The target is human UPF0696 protein C11orf68.

Target sequence: EDGFTAEHLAAEAMAADMDPWLVFDARTTPATELDAWLAKYPPSQVTRYGDPGSPNSEPVGWIAVYGQGYSPNSGDVQGLQAAWEALQTSGRPITPGTLRQLAITHHVLSGKWLMHLAPGFKLDHAWAGIARAVVEGQLQVAKVSPRAKEGGRQVICVYTDDFTDRLGVLEADSAIRAAGIKCLLTYKPDVYTYLGIYRANRWHLCPTLYESRFQLGGSARGSRVLDRANNVELT

Starting minibinder sequence: TEDEVRKLFEYLIKLFERAMKRVEELLKKAEEAAKNGDTETAEKYLEEAKYLALKARLIIYILKELAEETGNEEFKRMAEEAKRIIEEAEKRLKEVEEKVKEARS

A model of the two together, with the target as the first chain:
């Protein structure tokens, strides 16, 4: 490998953000149309660049479902970036607490649970369960990557409003598990994404705040959630 | 290798150029909608432009990292030019935002 894997992944993510999205928007589309839409655009069949035989003829960056209550508000992202640039030249230490405070100050509080699945029935079934949870109001917004030409794993992102609202983040985890999802989930605050801070970064920050592991039996919640920063179980 | 870094750098420049072109298109659409009294549509275009401008600035951070890691002066100059371009677009974004706010009242 060339040692620039994180940069290539970031570039591909940015390109996907700028390509067209396939969106089911519950704010403007009746819930009764969801099943037909899911059948038309299974994420294992929707191709990144519109391959022959796929349901899409144009590039697709993301497949998304917006719930009834979805209201896009990125917060003060320009102020966040300016403060981040100033902080980097200030000589002050850059820590997870620093990022948390920047996010709170500038109201950039959203975050997301992430899961990675191989193309096929398991991915499509998981996505369908998540999409229904969004339309039914248990979750607010989710997206899934389309199939890459090489056939690698795809990602489902399930968004929450406020990463500092631990109860809300845990409630989203519970809703994901209620949809029958048993894989590892990781939670990343959007502040890290907006500042371009990925897993391999020069400040050694960890963008993953929480991990959720499915737990069979015994637990009312259905999962064990670990706070990565403090190595403390929340459940 | 140097060839792999150059390919990645050139790809990122193309992404930046694409993002800036779309930001300009969205700002024009926001201004037009605001002139027609359709502030709801103007705000939608403005929000999309803000998001893309954010992504364009993230591309610049990566360009700067690549230029520093390689010591390549051509890359450094290109990253600085991209920064000047995004700063001008962000200024125009604020101007359009004020126009949209005025149209609401």
């Amino acid at each position: 490998e060339d040692g620039f894997t994180a940069e290539h992944l970031a570039a591909e993510a940015m390109a996907a953000d700028m390509d067209p999205w396939l969106v089911f928007d519950a704010r403007t589309t009746p819930a009764t149309e969801l099943d037909a839409w899911l059948a038309k655009y299974p994420p294992s069949q929707v191709t990144r660049y519109g391959d022959p035989g796929s349901p899409n003829s144009e590039p697709v960056g993301w497949i998304a479902v917006y719930g009834q209550g979805y209201s896009p508000n990125s917060g003060d992202v320009q102020g966040l970036q300016a403060a981040w640039e100033a902080l980097q030249t200030s000589g002050r230490p850059i820590t997870p607490g620093t990022l948390r405070q920047l996010a709170i100050t500038h109201h950039v509080l959203s975050g997301k649970w992430l899961m990675h699945l191989a193309p096929g029935f398991k991915l499509d079934h998981a996505w369908a369960g998540i999409a229904r949870a969004v339309v039914e109001g248990q979750l607010q917004v989710a997206k899934v990557s389309p199939r890459a030409k090489e056939g690698g794993r795809q990602v489902i992102c399930v968004y929450t409003d406020d990463f500092t609202d631990r109860l809300g983040v845990l409630e989203a985890d519970s809703a994901i598990r209620a949809a029958g999802i048993k894989c590892l989930l990781t939670y990343k605050p959007d502040v890290y994404t907006y500042l371009g801070i990925y897993r391999a970064n020069r400040w050694h920050l960890c963008p993953t705040l929480y991990e959720s592991r499915f737990q069979l039996g015994g637990s009312a919640r259905g999962s064990r959630v670990l706070d990565r920063a403090n190595n403390v179980e929340l459940t | 290798t140097e060839d792999e870094v150059r390919k990645l750098f050139e790809y990122l420049i193309k992404l930046f150029e694409r993002a800036m072109k779309r930001v300009e298109e969205l700002l024009k659409k926001a201004e037009e909608a605001a002139k027609n009294g359709d502030t709801e549509t103007a705000e939608k275009y403005l929000e999309e432009a803000k998001y893309l401008a954010l992504k364009a600035r993230l591309i610049i951070y990566i360009l700067k990292e690549l230029a520093e890691e390689t010591g390549n002066e051509e890359f450094k100059r290109m990253a600085e030019e991209a920064k000047r371009i995004i700063e001008e677009a962000e200024k125009r974004l604020k101007e359009v935002e004020e126009k949209v706010k005025e149209a609401r009242s």

All structures and binding effects described here, however plausible, are computed predictions rather than measurements.

The first variant is Y11K+L15M, on the binder's first helix. Y11 rests against target A11, and L15 against target A11, A15 and M18. The prediction is essentially unchanged, so the starting design remains the running best. K11 forms a salt bridge with target E12, while M15 lies against target M14 and A15. The variant seems to exchange one set of contacts for another of similar worth.

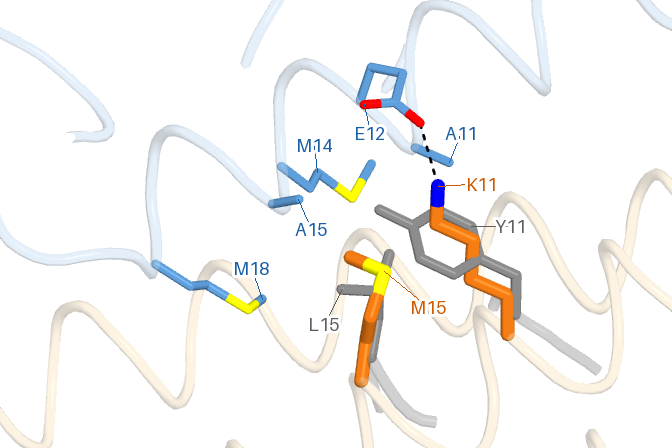
Y11K and L15M beside target A11, E12, M14, A15 and M18, with old side chains in gray, new ones in orange and target residues in blue. These views use one predicted model apiece and draw its polar contacts as dashes; the discussion ignores those that don't recur across predictions.

L8K+L54Y replaces two leucines: L8 touches target H8, and L54, on the second helix, sits against target V77, Q81 and Y194. By the model, this variant is far less likely to bind, and it is dropped. It cannot be placed reliably on the target, so there are no contacts to explain the loss or assign it to either replacement.

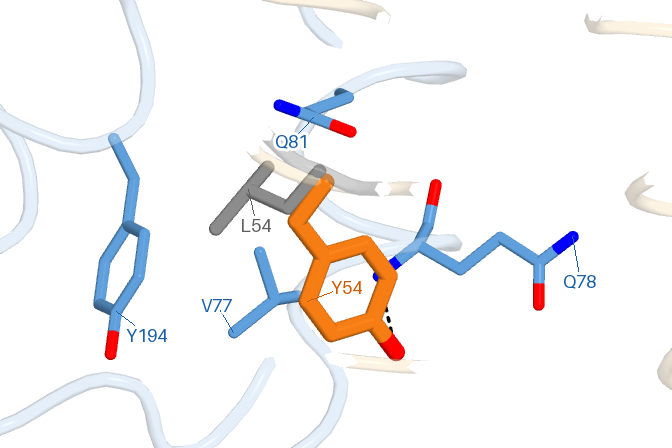
L54Y with target V77, Q78, Q81 and Y194.

In A19I+R57Q, the old alanine only grazes target M18, while the arginine lies along target Q81 and forms a salt bridge with E85. The variant comes out behind in the prediction and is set aside. I19 reaches target M18, and Q57 keeps the Q81 contact but offers E85 only a neutral hydrogen bond. Losing the charge pair may outweigh the added packing, though the effects are not separated.

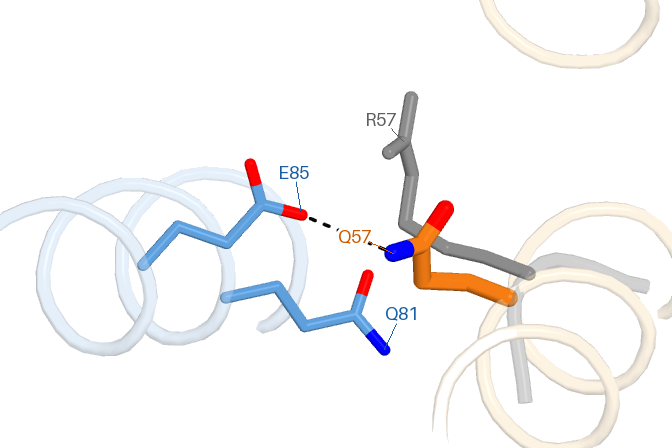
R57Q beside target Q81 and E85.

Y11K+E47L changes the tyrosine on target A11 and a glutamate that skims target P72, N73 and S74. It comes out level in the prediction and is not kept. K11 touches target A11, this time without a salt bridge, and L47 finds no lasting partner. Position 47 probably lies too near the rim for a leucine to be buried.

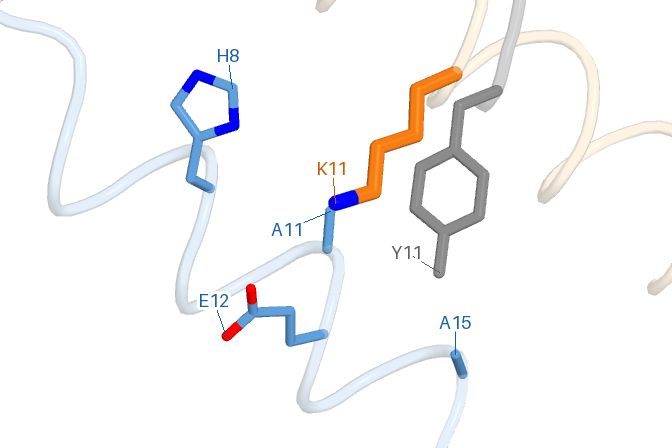
Y11K among target H8, A11, E12 and A15.

Y11K+Y61R again replaces the tyrosine on target A11, along with one that hydrogen bonds to target E85. The model finds it slightly more likely to bind, and it becomes the running best. K11 both touches target A11 and pairs with E12, as suits a long hydrocarbon stem with a charged tip. R61 hydrogen bonds to the backbone of target L195, but binder R57 loses its hold on target Q81 and E85. That trade may be why the gain is small.

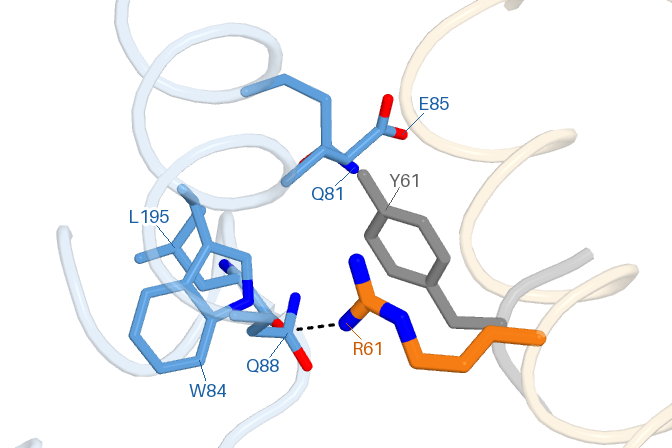
Y61R near target Q81, W84, E85 and L195.

L54F+L58Y puts aromatic rings where L54 meets target V77 and Q81 and where L58 meets target L195 and G196. Predicted binding hardly moves, and the running best stands. F54 contacts target V77 and Y194, and Y58 contacts target A10 and G196. This surface apparently accommodates larger side chains without rewarding them.

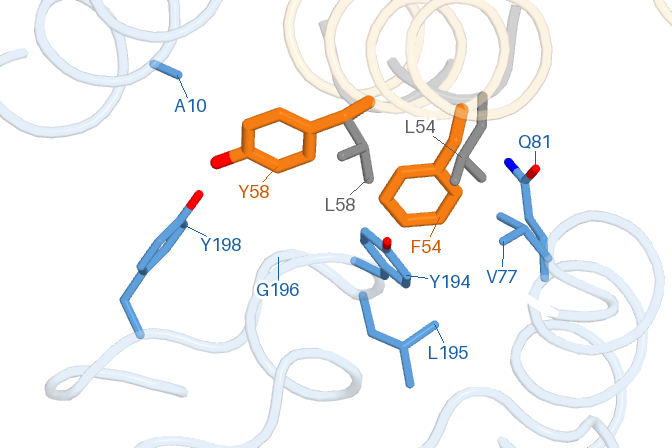
L54F and L58Y with target A10, V77, Q81, Y194, L195 and G196.

R61Y+E90M removes the arginine bonded to the backbone of target L195 and a third-helix glutamate with no stable target contact. The variant falls slightly behind in the prediction and is not kept. Y61 leans on target L195, M90 reaches target Q78, and binder R57 regains its salt bridge with target E85. Binder L54 and E69 lose target Q81 and F4, respectively, but these mixed changes do not clearly explain the result.

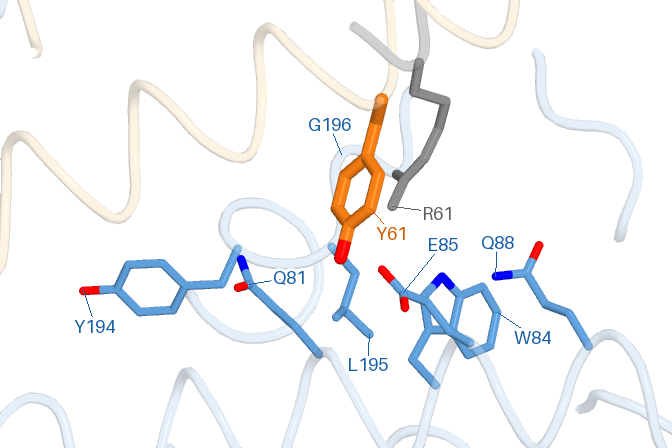
R61Y beside target Q81, W84, E85, Y194 and L195.

Next comes L54T+E69L, where L54 touches target V77 and Q81, and E69 touches target F4. By the model, it is about as likely to bind as the running best, which stays. T54 sits against target V77 and Y194, and L69 keeps the F4 contact. Position 54 thus appears to tolerate a small, partly polar residue as well as a phenyl ring.

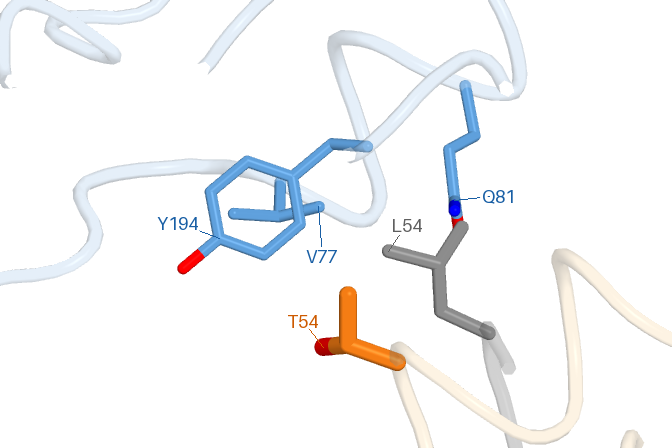
L54T beside target V77, Q81 and Y194.

R61Y+E90R again changes the arginine bonded to target L195 and the glutamate without a steady partner. The prediction is about even, and neither replacement is carried forward. Y61 makes no consistent contact and R90 merely brushes target Q78, while binder R57 recovers target Q81 and E85. This repeated recovery suggests that arginine at 61 disturbs R57, perhaps because their like charges sit one helical turn apart.

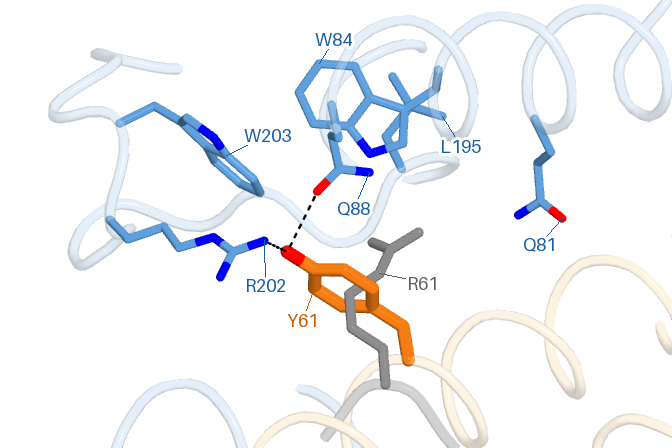
R61Y with target Q81, W84, L195, R202 and W203.

K55M+R61Y replaces a lysine that lies on target M14 and pairs with D17, together with the arginine bonded to target L195. This variant comes out ahead in the prediction and is the new running best. M55 rests on target M14 and D17, Y61 settles against target W84 and L195, and binder R57 again pairs with target E85. Since R61Y brings no gain alongside replacements at 90, added nonpolar surface near target M14 is a plausible contributor, although K55M is not tested alone.

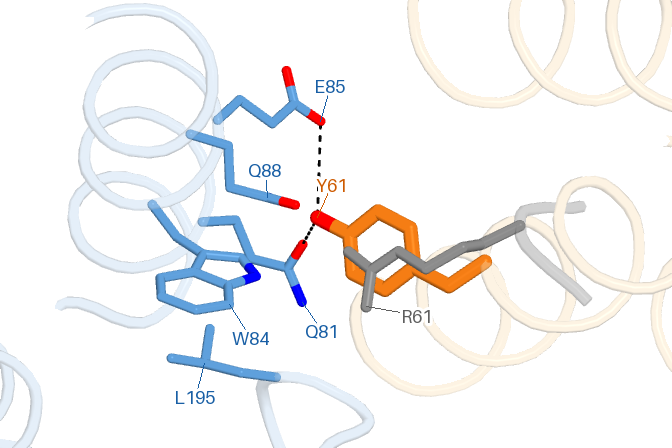
R61Y among target Q81, W84, E85, Q88 and L195.

A19M+M55K changes the alanine that scarcely reaches target M18 and the methionine lying on target M14 and D17. By the model it is more likely to bind, and it takes over as the running best. M19 spans target M14 and M18, and K55 restores the salt bridge with target D17. The likely advantage is a division of labor: a flexible nonpolar chain covers the target's methionines, while a positive charge meets its aspartate.

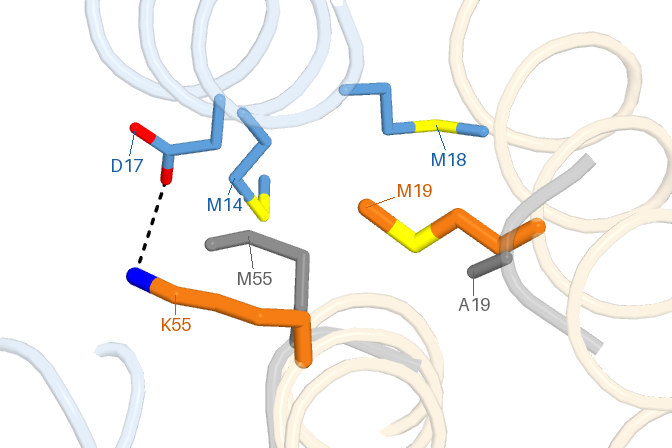
A19M and M55K beside target M14, D17 and M18.

In M19A+Y61F, the methionine being replaced covers target M14 and M18. The tyrosine touches target Q81, W84, E85 and L195, and hydrogen bonds to E85 and the Q81 backbone. The variant lands far behind in the prediction and is discarded. A19 hardly reaches target M18, and F61 still lies against Q81, W84 and E85 but has no hydroxyl for hydrogen bonding. Weakening a nonpolar patch and a polar anchor together probably accounts for the large drop.

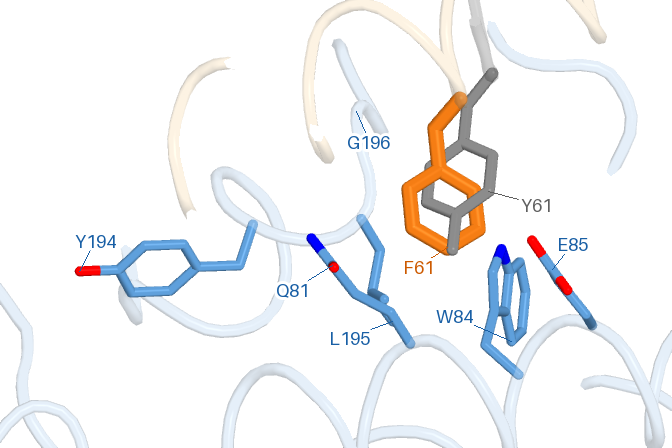
Y61F near target Q81, W84, E85 and L195.

L58I is a single replacement of a leucine that touches target M14. The model rates it more likely to bind, making it the running best. I58 keeps M14 and adds target Y194. Nearby, binder Y51 gains a hydrogen bond to target Y194, binder I62 meets target G196, and binder E65 bonds to the backbone of target R202. Here the credit belongs to one replacement. Isoleucine matches leucine in size but branches closer to the backbone, so the benefit presumably comes from shape.

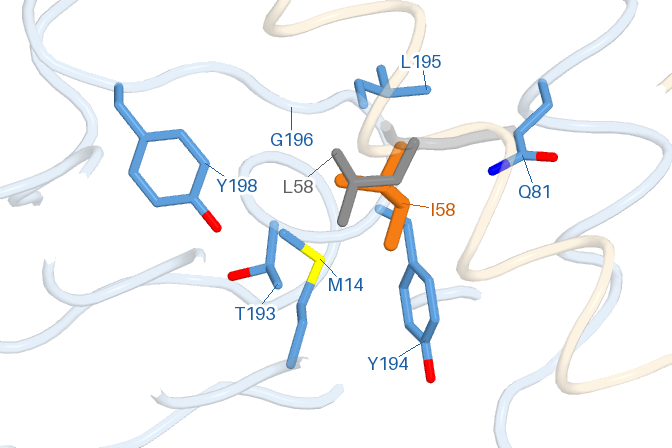
L58I among target M14, T193, Y194, L195 and G196.

M19A+I58L+I62F alters M19, on target M14 and M18; I58, on target M14 and Y194; and I62, on target G196 and Y198. It is far less likely to bind, by the model, and the running best holds. A19 and L58 make only glancing contacts, while F62 keeps its position's partners and also reaches target A6, E7 and A10. The bulky ring may prop the helix away from the target, but two reversions accompany it and could share the blame.

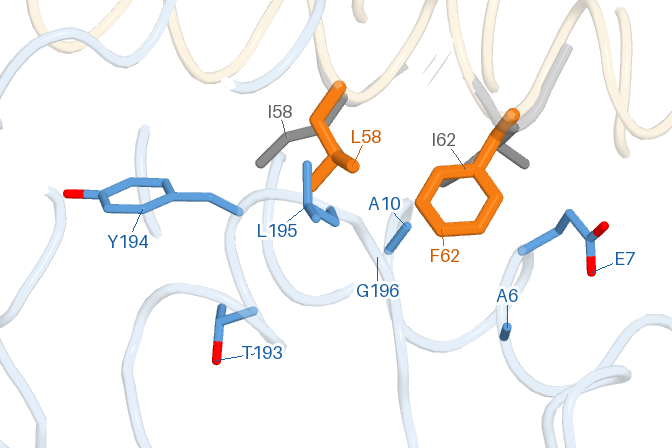
I58L and I62F near target A6, E7, A10, Y194 and G196, with the old binder laid onto the new pose.

M19A+Y51W+I58L makes the same changes to the residues covering target M14, M18 and Y194, and replaces the tyrosine hydrogen bonded to Y194. It comes out far behind in the prediction and is dropped. W51 lies against target D17 without that bond, and A19 is almost out of reach of target M18. L58 still contacts target M14, Y194 and L195, so the losses at 19 and 51 may add to the cost of giving up isoleucine's shape.

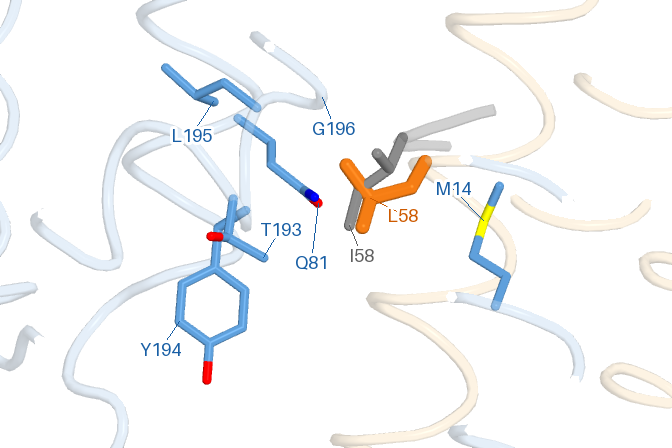
I58L beside target M14, Y194, L195 and G196.

M19A+L54I+I59V changes M19, on target M14 and M18; L54, which touches target V77 and Q78 and bonds through its backbone to Q81; and I59, on target M14. The prediction is roughly level, so the running best is retained. A19 again gives up most of its contact, I54 keeps the leucine's partners and adds target Y194, and V59 stays on M14. M19 therefore seems dispensable in some settings, perhaps because I58 remains and I54 supplies packing elsewhere.

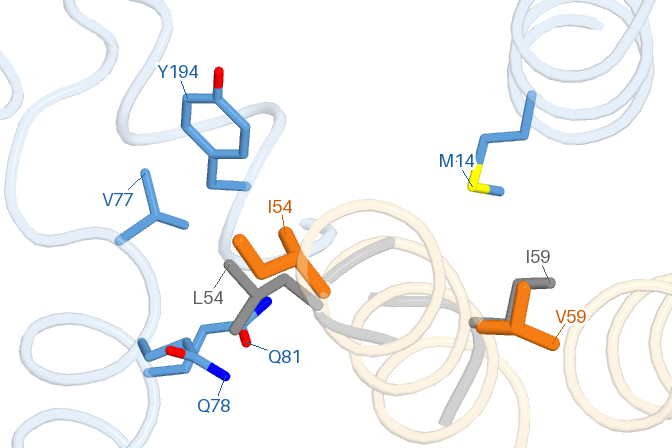
L54I and I59V with target M14, V77, Q78, Q81 and Y194.

M19A+L54W+I58L replaces the methionine on target M14 and M18, the leucine at target V77, Q78 and Q81, and the isoleucine on target M14 and Y194. The model finds it less likely to bind, and it is not kept. W54 spreads over target S74, V77 and Y194 and retains the backbone bond to Q81. L58 shifts to target Y194, L195 and G196, and A19 only skims the target's methionines. The tryptophan's reach apparently cannot make up for the two reversions.

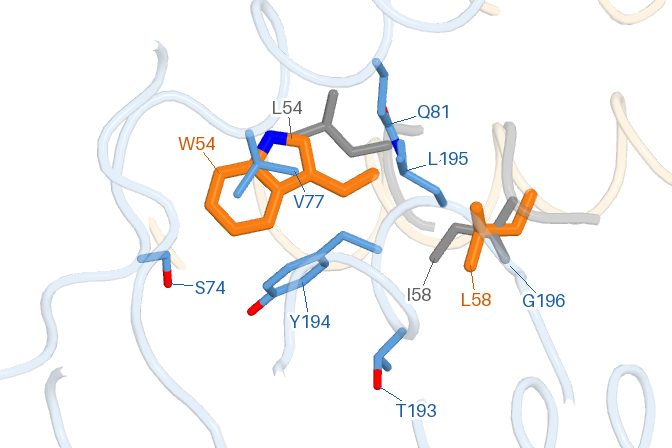
L54W and I58L near target S74, V77, Q81, Y194, L195 and G196.

The overall best is the design produced by the L58I variant, which differs from the start by Y11K+A19M+L58I. By the model, it is far more likely to bind than the starting design, and its interface is predicted with confidence.

Final sequence: TEDEVRKLFEKLIKLFERMMKRVEELLKKAEEAAKNGDTETAEKYLEEAKYLALKARIIIYILKELAEETGNEEFKRMAEEAKRIIEEAEKRLKEVEEKVKEARS

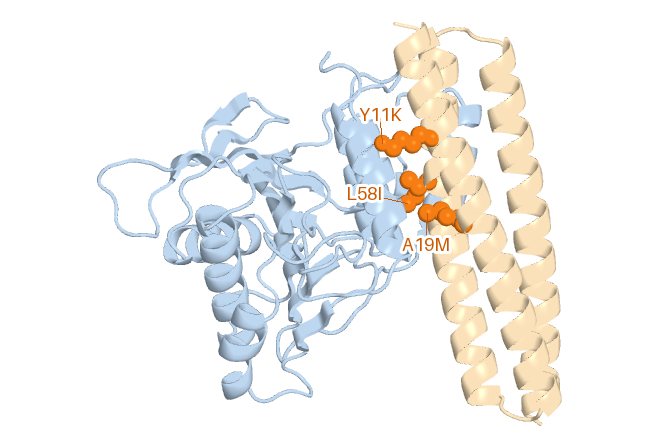
The whole final complex, with the target in pale blue, the binder in pale orange and the side chains of Y11K, A19M and L58I as orange spheres.

For this target, the predictions favor a nonpolar center flanked by matched charges. On the binder's first helix, V5, L8, L12 and L15 cover target F4, H8, A11, M14 and A15, and methionine at 19 extends that cover across M14 and M18. On the second helix, isoleucine at 58, between target M14 and Y194, is the one preference shown by a lone replacement. Position 54 is more permissive, with leucine, isoleucine, threonine and phenylalanine faring similarly in the combinations tried.

Around that center, the favored design pairs binder K11, R18, K55 and R57 with target E12, D19, D17 and E85, respectively, although lysine at 11 shows no clear benefit of its own. Binder E65 supplies the opposite charge for target R202. Tyrosine suits position 61, where it combines packing on target W84 and L195 with hydrogen bonds to Q81 and E85, and position 51, where it bonds to target Y194.

The predictions argue against shortening M19 while also giving up I58 or the hydroxyl of Y61. They also suggest caution with R57Q, Y51W, I62F, L54W and L8K+L54Y, though each of these replacements is seen only in combination. Extra bulk and replacements at peripheral positions 47, 69 and 90 bring no evident reward; the model prefers closely fitting nonpolar side chains with their neighboring salt bridges and hydrogen bonds intact.